# Design review: a minibinder against an HdeA/HdeB family protein

The starting design is an 80-residue helical minibinder, and its target is an HdeA/HdeB family protein from unclassified Hyphomicrobiales. All complexes here are computer models, and all binding outcomes are predictions drawn from them.

Target sequence: MRPAMLIATIGALSFAPISATRAADCDTLLHLHGYLTVATVRCGFTEAPNIIDAASTCRSQVGKAWATKTATDGIRFAQGEMVAKGGISPWCSFVRGQYPSLVSGKAR

Starting design: QTAEEIVEEWAEVIIENPDVAEELAYFLIADLMQKMGATKEQLIENLNYLKEIAAKVEDEDKREKVIKGAEKGIEMLRSQ

Predicted starting complex, target first:
């Protein structure tokens, strides 16, 4: 599913779901990795190793500049979401509830 | 891999992207936490090392921005 933006359904390129490390998937994954990096730093969570490894692979595929920009967008999104949720503590609880398989450990 | 090597690798990325140095410092901090088990004091020590590396950058604008980003990371860690 992606309306990445709103673009429906024109079809998967032939990058089948199992090959989820294609460029389009890499944008989402790098953004997520940036987001979860804030959770690591501010909440004391441990990010799931498979996400870290996949982000590393994506950096190799899309290039350092694009990967940096996209992951920075994820960091900024997390920072804005933290403000919107009322600060670190409520945000960390929110992240744990929303992504229980992607982060581990207790919130600070 | 040593903590100094991790800092040096991220410093290269951060210096090339000084306008987002504060954000990119999150990656450095997370790497130190996950790969080295760094304590808060060790994290601050390594951000100070990033500032030492940045102090040698000839471009004044890059130098100031990277140092400021590292200082924001230190402030964040101290507030936790």
């Amino acid at each position: 599913m992606r309306p990445a933006m709103l673009i429906a359904t024109i079809g998967a390129l032939s990058f089948a779901p199992i090959s989820a490390t294609r460029a389009a998937d890499c944008d989402t994954l790098l953004h997520l990795h940036g987001y979860l990096t804030v959770a690591t730093v501010r909440c004391g969570f441990t990010e799931a190793p498979n996400i870290i490894d996949a982000a590393s692979t994506c950096r190799s595929q899309v290039g350092k500049a694009w990967a940096t920009k996209t992951a920075t967008d994820g960091i900024r999104f997390a920072q804005g979401e933290m403000v919107a949720k009322g600060g670190i503590s409520p945000w960390c609880s929110f992240v744990r509830g929303q992504y229980p398989s992607l982060v581990s450990g207790k919130a600070r | 891999q040593t903590a100094e090597e991790i800092v040096e690798e991220w410093a290269e990325v951060i210096i090339e992207n000084p306008d987002v140095a504060e954000e990119l410092a999150y990656f450095l901090i997370a790497d130190l936490m996950q790969k080295m088990g760094a304590t808060k004091e060790q994290l601050i020590e390594n951000l100070n090392y990033l500032k030492e590396i940045a102090a040698k950058v000839e471009d004044e604008d890059k130098r100031e921005k990277v140092i400021k980003g590292a200082e924001k990371g230190i402030e964040m860690l101290r507030s936790q």

The binder rests mainly on its second helix, where Glu23 pairs with target Arg76, Tyr26 lies against target Val38, Val41, Arg42 and Ile75, and Phe27 meets target Gly34, Thr37, Ala71 and Ile75. Near the binder's C-terminus, Met76 and Gln80 contact target Val41 and Arg42. Each candidate is made from the best design so far, the incumbent, and compared with it.

## p.Ala25Ile/p.Phe27Leu

With p.Ala25Ile/p.Phe27Leu, the binder is predicted to hold the target more tightly. In helix 2, Leu27 keeps the ring's contacts with target Thr37 and Ile75 but gives up Gly34 and Ala71. Position 25 has no lasting target contact before or after. The smaller side chain at 27 may fit more easily, though neither substitution is isolated. Both are carried forward.

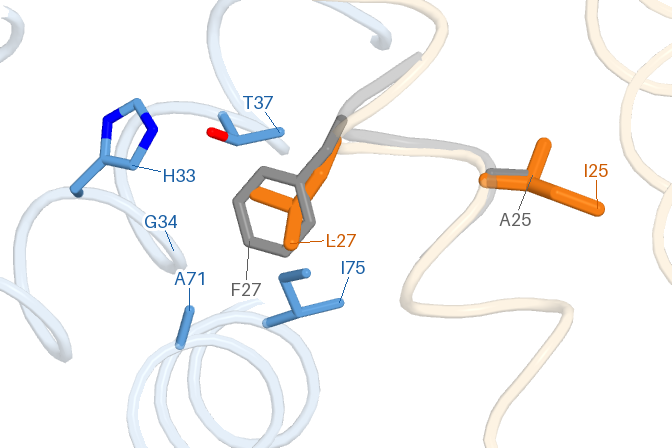
Binder p.Phe27Leu and p.Ala25Ile near target Thr37, Ala71 and Ile75, with old side chains gray, new ones orange and target residues blue. Throughout, dashed lines are the polar contacts of just the one model drawn; only those that persist from model to model count as bonds in the text.

## p.Leu24Phe

The p.Leu24Phe variant seems, in the model, to bind far less strongly than the incumbent. Leu24 in helix 2 rests on target Thr68, whereas the ring moves onto Thr72 and Ile75. The pose shifts, and binder Val20 and Glu23 lose target Thr72, suggesting too little room for an aromatic group. Leucine stays.

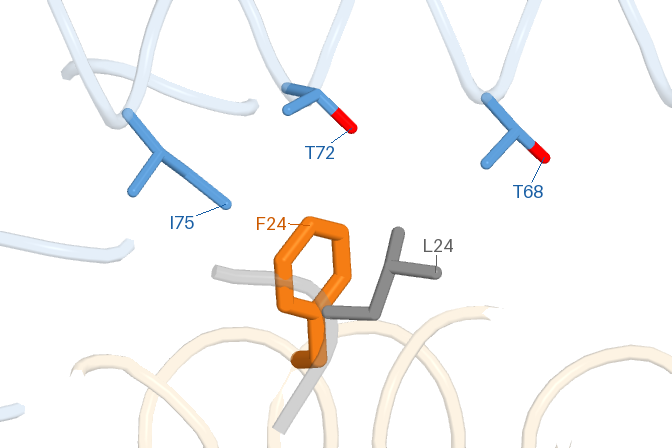
Binder p.Leu24Phe with target Thr68, Thr72 and Ile75.

## p.Val13Glu

When p.Val13Glu is modeled, the complex is stabilized. Valine in helix 1 leans on target Lys64, while glutamate forms a salt bridge with target Arg59 and a hydrogen bond to Thr68. This polar, basic patch plausibly suits it better than a branched hydrophobic residue. The candidate becomes the incumbent.

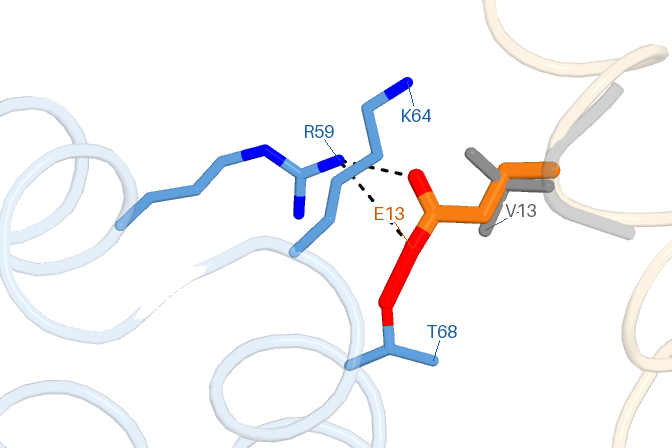
Binder p.Val13Glu with target Arg59, Lys64 and Thr68.

## p.Glu23Arg/p.Gln34Arg

For p.Glu23Arg/p.Gln34Arg, predicted binding stays about where it was. In helix 2, Arg23 still lies along target Thr72, Ile75 and Arg76, but a like charge replaces the salt bridge to Arg76. Arg34 touches target Ile52 as glutamine does. Packing may matter more than charge at 23. Neither substitution is kept.

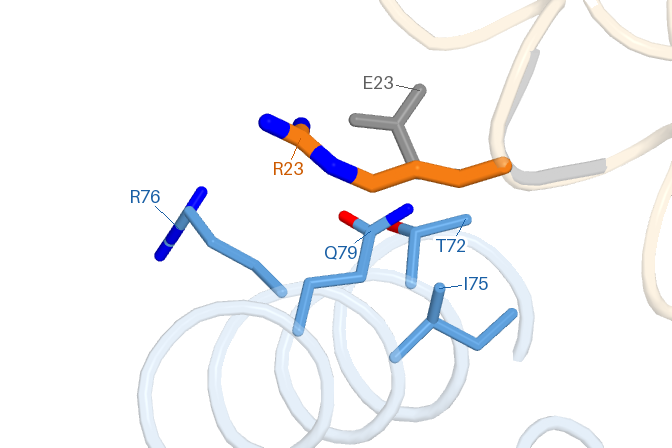
Binder p.Glu23Arg with target Thr72, Ile75, Arg76 and Gln79.

## p.Val20Asp/p.Leu24Thr

Computed binding after p.Val20Asp/p.Leu24Thr is stronger. Loop position 20 trades packing against target Thr72 for salt bridges with Lys69 and Arg76. Thr24 only grazes target Thr68 and Thr72, where leucine leans on Thr68. Charge pairing and reduced crowding could each contribute. Both substitutions join the incumbent.

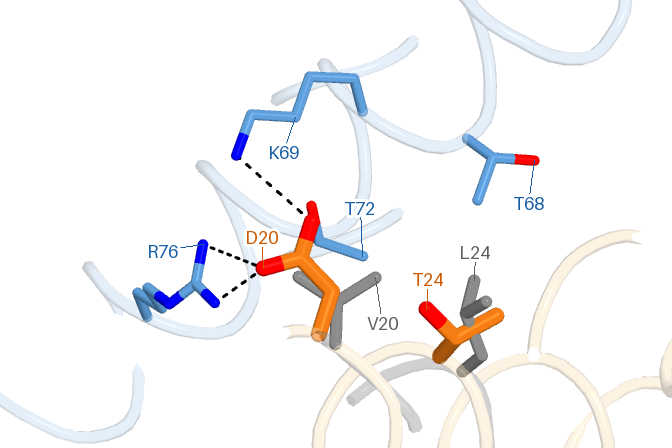
Binder p.Val20Asp and p.Leu24Thr with target Thr68, Lys69, Thr72 and Arg76.

## p.Met76Phe

With p.Met76Phe, the binder is expected to hold the target more loosely. The ring in helix 4 meets target Val41 and Arg42 as methionine does, but binder Gln80 loses its hydrogen bonds there and binder Glu13 loses target Arg59. A rigid ring may disturb the seating that a flexible chain allows. Methionine stays.

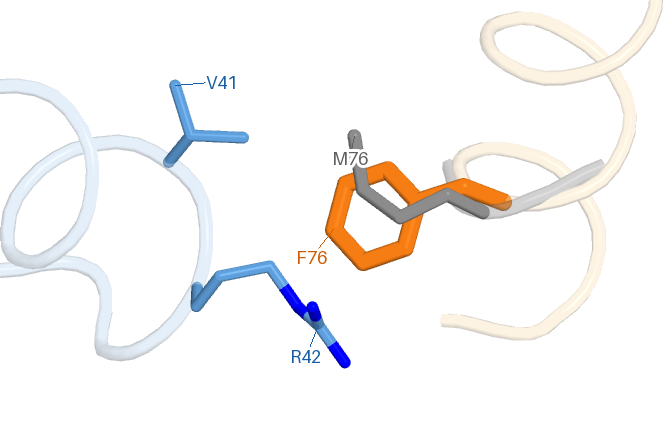
Binder p.Met76Phe with target Val41 and Arg42.

## p.Glu13Gln

The p.Glu13Gln variant appears in the model to bind about as strongly as the incumbent. Glutamine keeps glutamate's packing on target Lys64 and hydrogen bond to Thr68, but loses the Arg59 salt bridge. The earlier gain therefore seems not to depend on charge. Glu13 is retained.

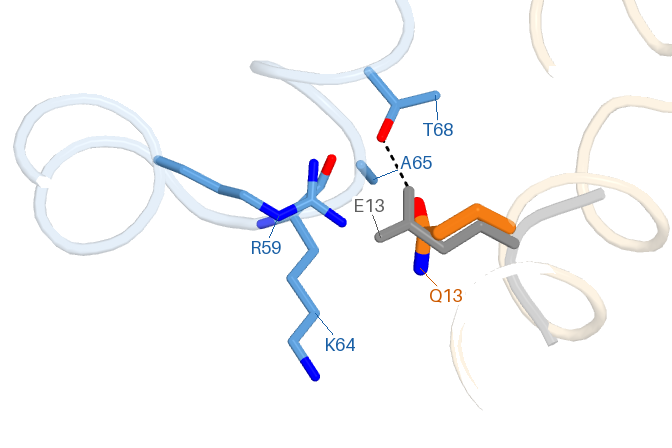
Binder p.Glu13Gln with target Arg59, Lys64, Ala65 and Thr68.

## p.Gln80Phe

Modeling p.Gln80Phe leaves the complex about as stable. The terminal residue gives up hydrogen bonds to target Arg42 and the Val41 backbone, and settles against target Arg108. Either those bonds add little or the new contact offsets them. Gln80 remains.

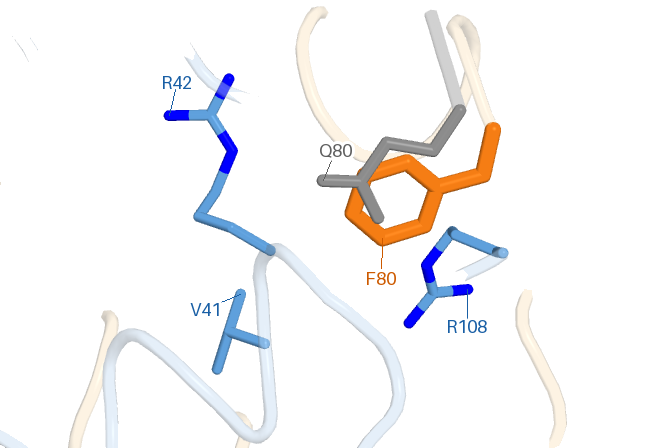
Binder p.Gln80Phe with target Val41, Arg42 and Arg108.

## p.Gln34Arg

As for p.Gln34Arg alone, predicted binding holds roughly steady. Either side chain rests on target Ile52, probably through its aliphatic stem, and the added charge finds no lasting partner. The incumbent stands.

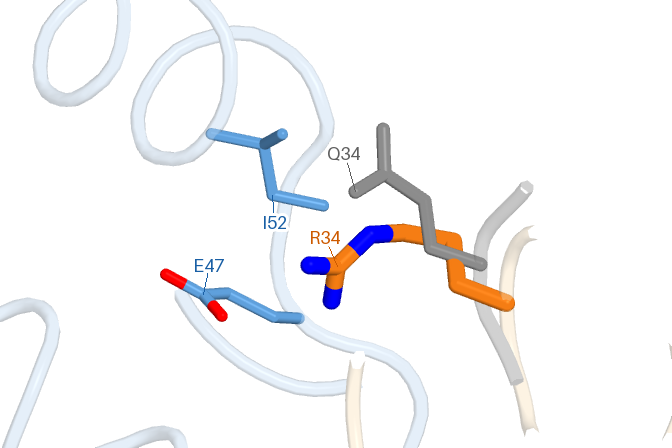
Binder p.Gln34Arg with target Glu47 and Ile52.

## p.Glu13Ala/p.Glu23Leu

Predicted binding after p.Glu13Ala/p.Glu23Leu is much the same. Ala13 loses target Arg59 and Lys64 and just brushes Thr68. Leu23 preserves the packing on target Thr72, Ile75 and Arg76 without the salt bridge, while binder Thr24 gains a hydrogen bond to Thr72. Unless these effects cancel, the earlier gain at 13 may owe more to removing valine than to adding polar bonds. Neither substitution is kept.

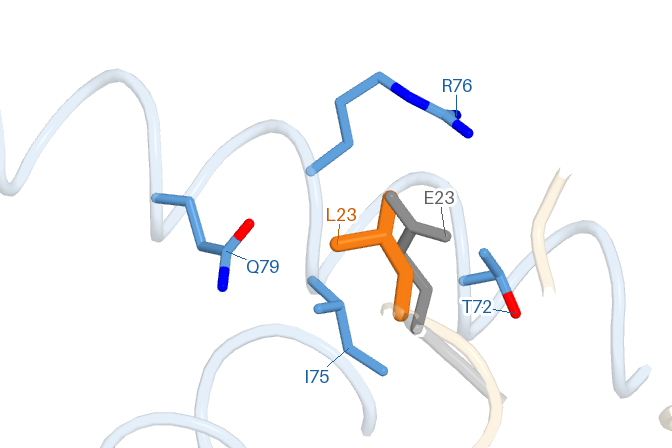
Binder p.Glu23Leu with target Thr72, Ile75, Arg76 and Gln79.

## p.Leu27Phe/p.Gln80Met

With p.Leu27Phe/p.Gln80Met, the binder is predicted to grip the target more loosely. Phe27 adds target Gly34 to leucine's current partners, Thr37, Ala71 and Ile75, while Met80 loses glutamine's hydrogen bonds. Binder Met33 and Gln34 leave target Thr40 and Ile52, respectively. Since position 80 tolerates phenylalanine, the ring at 27 is the likelier cause, though it is not isolated. The incumbent stands.

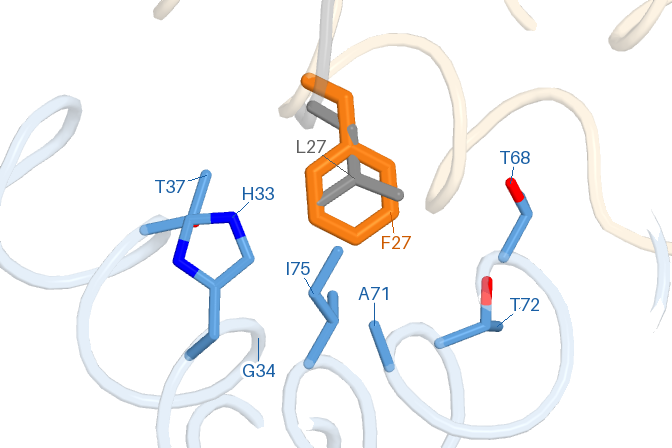
Binder p.Leu27Phe with target Gly34, Thr37, Ala71 and Ile75.

## p.Thr24Ser/p.Met76Leu

In the model, the p.Thr24Ser/p.Met76Leu variant seems to bind about as strongly as the incumbent. Serine skims target Thr68 and Thr72 as threonine does. Leu76 keeps target Arg42 but loses Val41, and binder Gln34 gains a hydrogen bond to target Glu47. A small residue at 24 and an aliphatic one at 76 appear acceptable, but neither substitution is adopted.

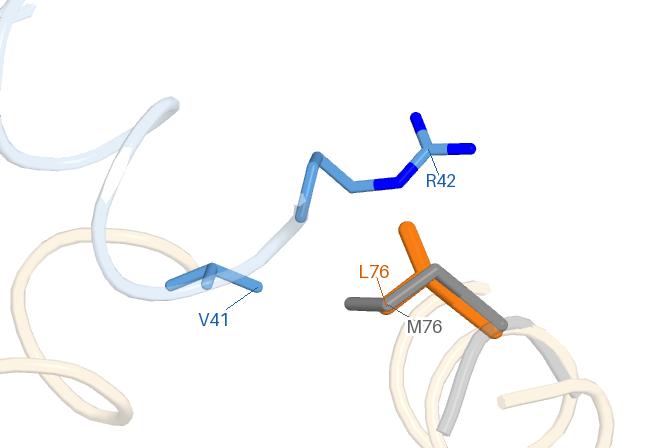
Binder p.Met76Leu with target Val41 and Arg42.

## p.Leu27Phe/p.Ala30Ile

When p.Leu27Phe/p.Ala30Ile is modeled, the complex is greatly destabilized. Phe27 adds target Thr68 to leucine's contacts. One helical turn along, Ile30 presses on target Thr37, Thr40 and Val41, a surface alanine hardly reaches. Binder Met33 and Gln34 again lose target Thr40 and Ile52, suggesting that the combined bulk props helix 2 away. Both substitutions are dropped.

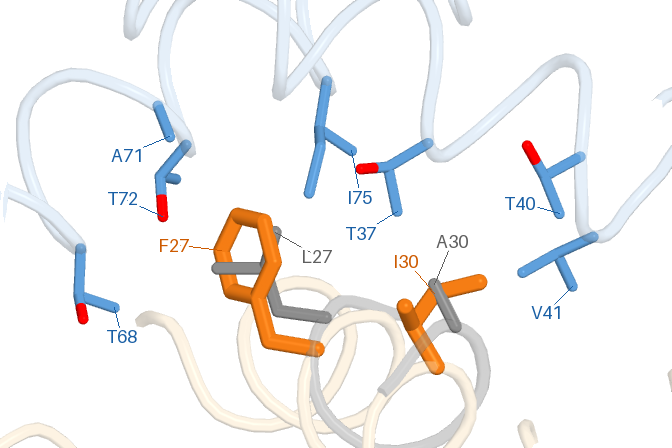
Binder p.Leu27Phe and p.Ala30Ile with target Thr37, Thr40, Val41, Thr68, Ala71 and Ile75.

## p.Trp10Gln/p.Met33Ser

When it comes to p.Trp10Gln/p.Met33Ser, predicted binding gets worse. Trp10 in helix 1 lies against target Arg59, and Met33 in helix 2 against target Thr40. Neither replacement holds a lasting contact. Aromatic rings pack well against arginine, so losing the indole may be costly, but either substitution could be responsible. Neither is kept.

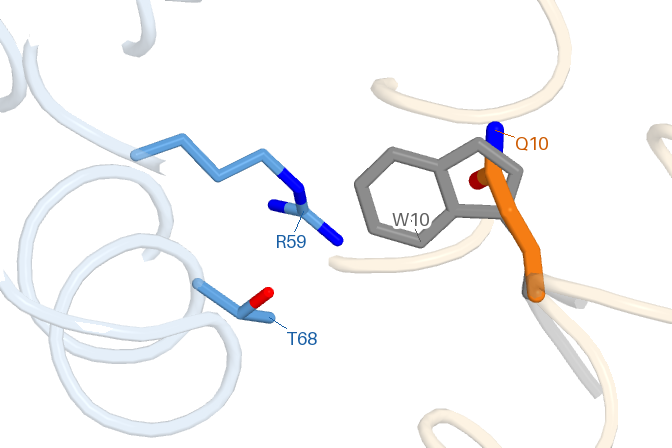
Binder p.Trp10Gln with target Arg59 and Thr68.

## p.Asp20Tyr/p.Leu27Thr

Computed binding after p.Asp20Tyr/p.Leu27Thr is far weaker. Tyr20 lies on target Thr68, Lys69 and Thr72, forfeiting the salt bridges to Lys69 and Arg76. Thr27 makes only glancing contact with target His33, Thr37 and Ile75, where leucine packs against Thr37, Ala71 and Ile75. Lost charge pairing and an underfilled hydrophobic site may both contribute. The incumbent stands.

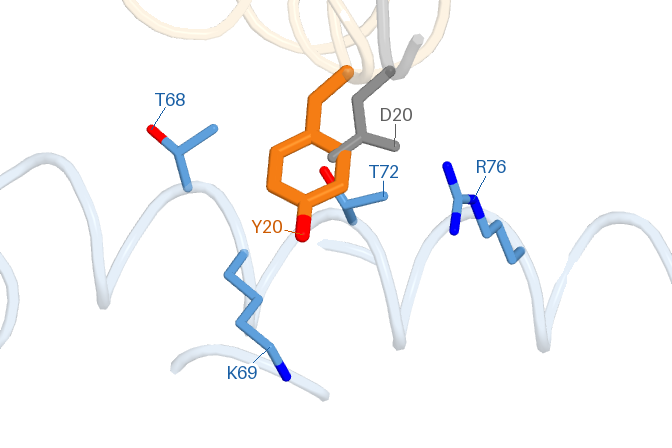
Binder p.Asp20Tyr with target Thr68, Lys69, Thr72 and Arg76.

## p.Asp20Glu

With p.Asp20Glu, the binder is predicted to hold the target much as the incumbent does. The longer acid keeps the salt bridge to target Arg76 and exchanges the one to Lys69 for a hydrogen bond to Thr72. Either acid appears to suit this basic patch. Asp20 stays.

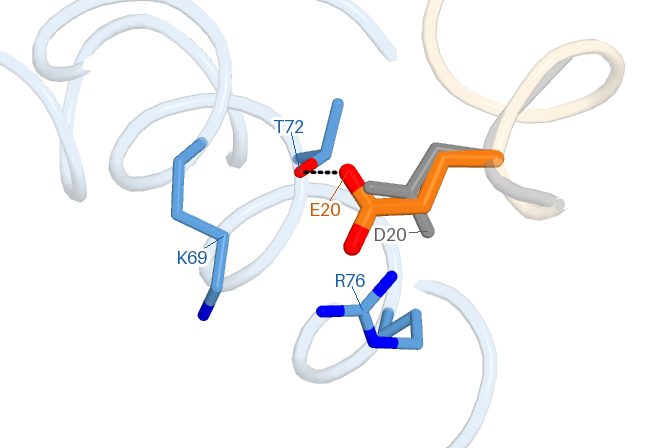
Binder p.Asp20Glu with target Lys69, Thr72 and Arg76.

## p.Glu23Asp/p.Met33Thr

The p.Glu23Asp/p.Met33Thr variant seems, as modeled, to bind about as strongly as the incumbent. Asp23 keeps target Ile75 and the Arg76 salt bridge, loses packing on Thr72 and Arg76, and hydrogen-bonds to Gln79. Thr33 loses target Thr40. That tolerance points, tentatively, to Trp10 as the costlier loss in p.Trp10Gln/p.Met33Ser. Neither substitution is adopted.

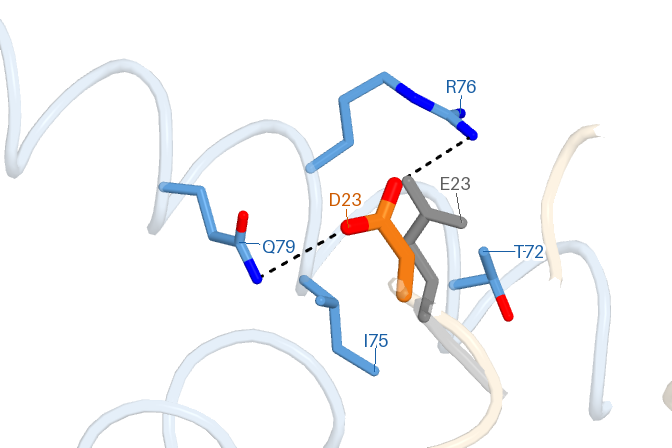
Binder p.Glu23Asp with target Thr72, Ile75, Arg76 and Gln79.

## The resulting design

The best design carries p.Val13Glu/p.Val20Asp/p.Leu24Thr/p.Ala25Ile/p.Phe27Leu. It is predicted to bind far better than the starting design, with a confidently modeled interface.

Its sequence: QTAEEIVEEWAEEIIENPDDAEETIYLLIADLMQKMGATKEQLIENLNYLKEIAAKVEDEDKREKVIKGAEKGIEMLRSQ

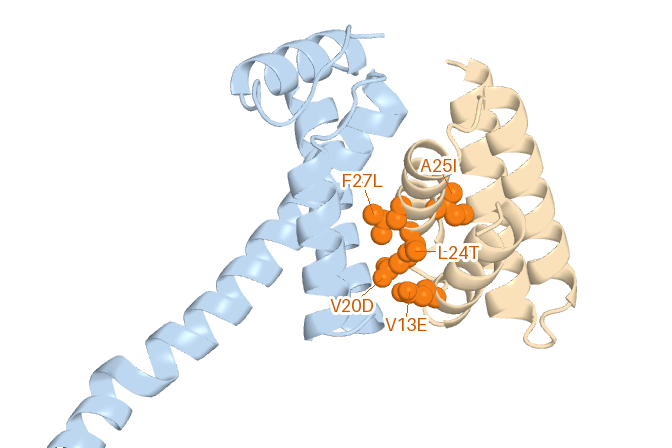
The whole final complex, with the target pale blue, the binder pale orange and side chains that differ from the start as orange spheres.

## What this target wants from a binder

The predictions favor a second helix that sits close to the target, with a medium aliphatic residue, leucine, at binder position 27 against target Thr37, Ala71 and Ile75. Binder Tyr26 and Ile29 cover the surface around target Val41, though neither is varied here. Small residues are favored at binder positions 24 and 30, and an acid at 20, facing target Lys69 and Arg76. At the flanks, the models support keeping binder Trp10 against target Arg59 and an aliphatic chain at binder position 76 against target Arg42.

Binder position 13 fares better with glutamate than valine but does not appear to need the charge. Positions 23, 33, 34 and 80 accept some variation without predicted gain.

The main thing to avoid is excess bulk. Phenylalanine at binder position 24 or 76 weakens predicted binding on its own. The predictions also disfavor phenylalanine or threonine at 27, isoleucine at 30 and tyrosine at 20, although each of these is seen only alongside another substitution.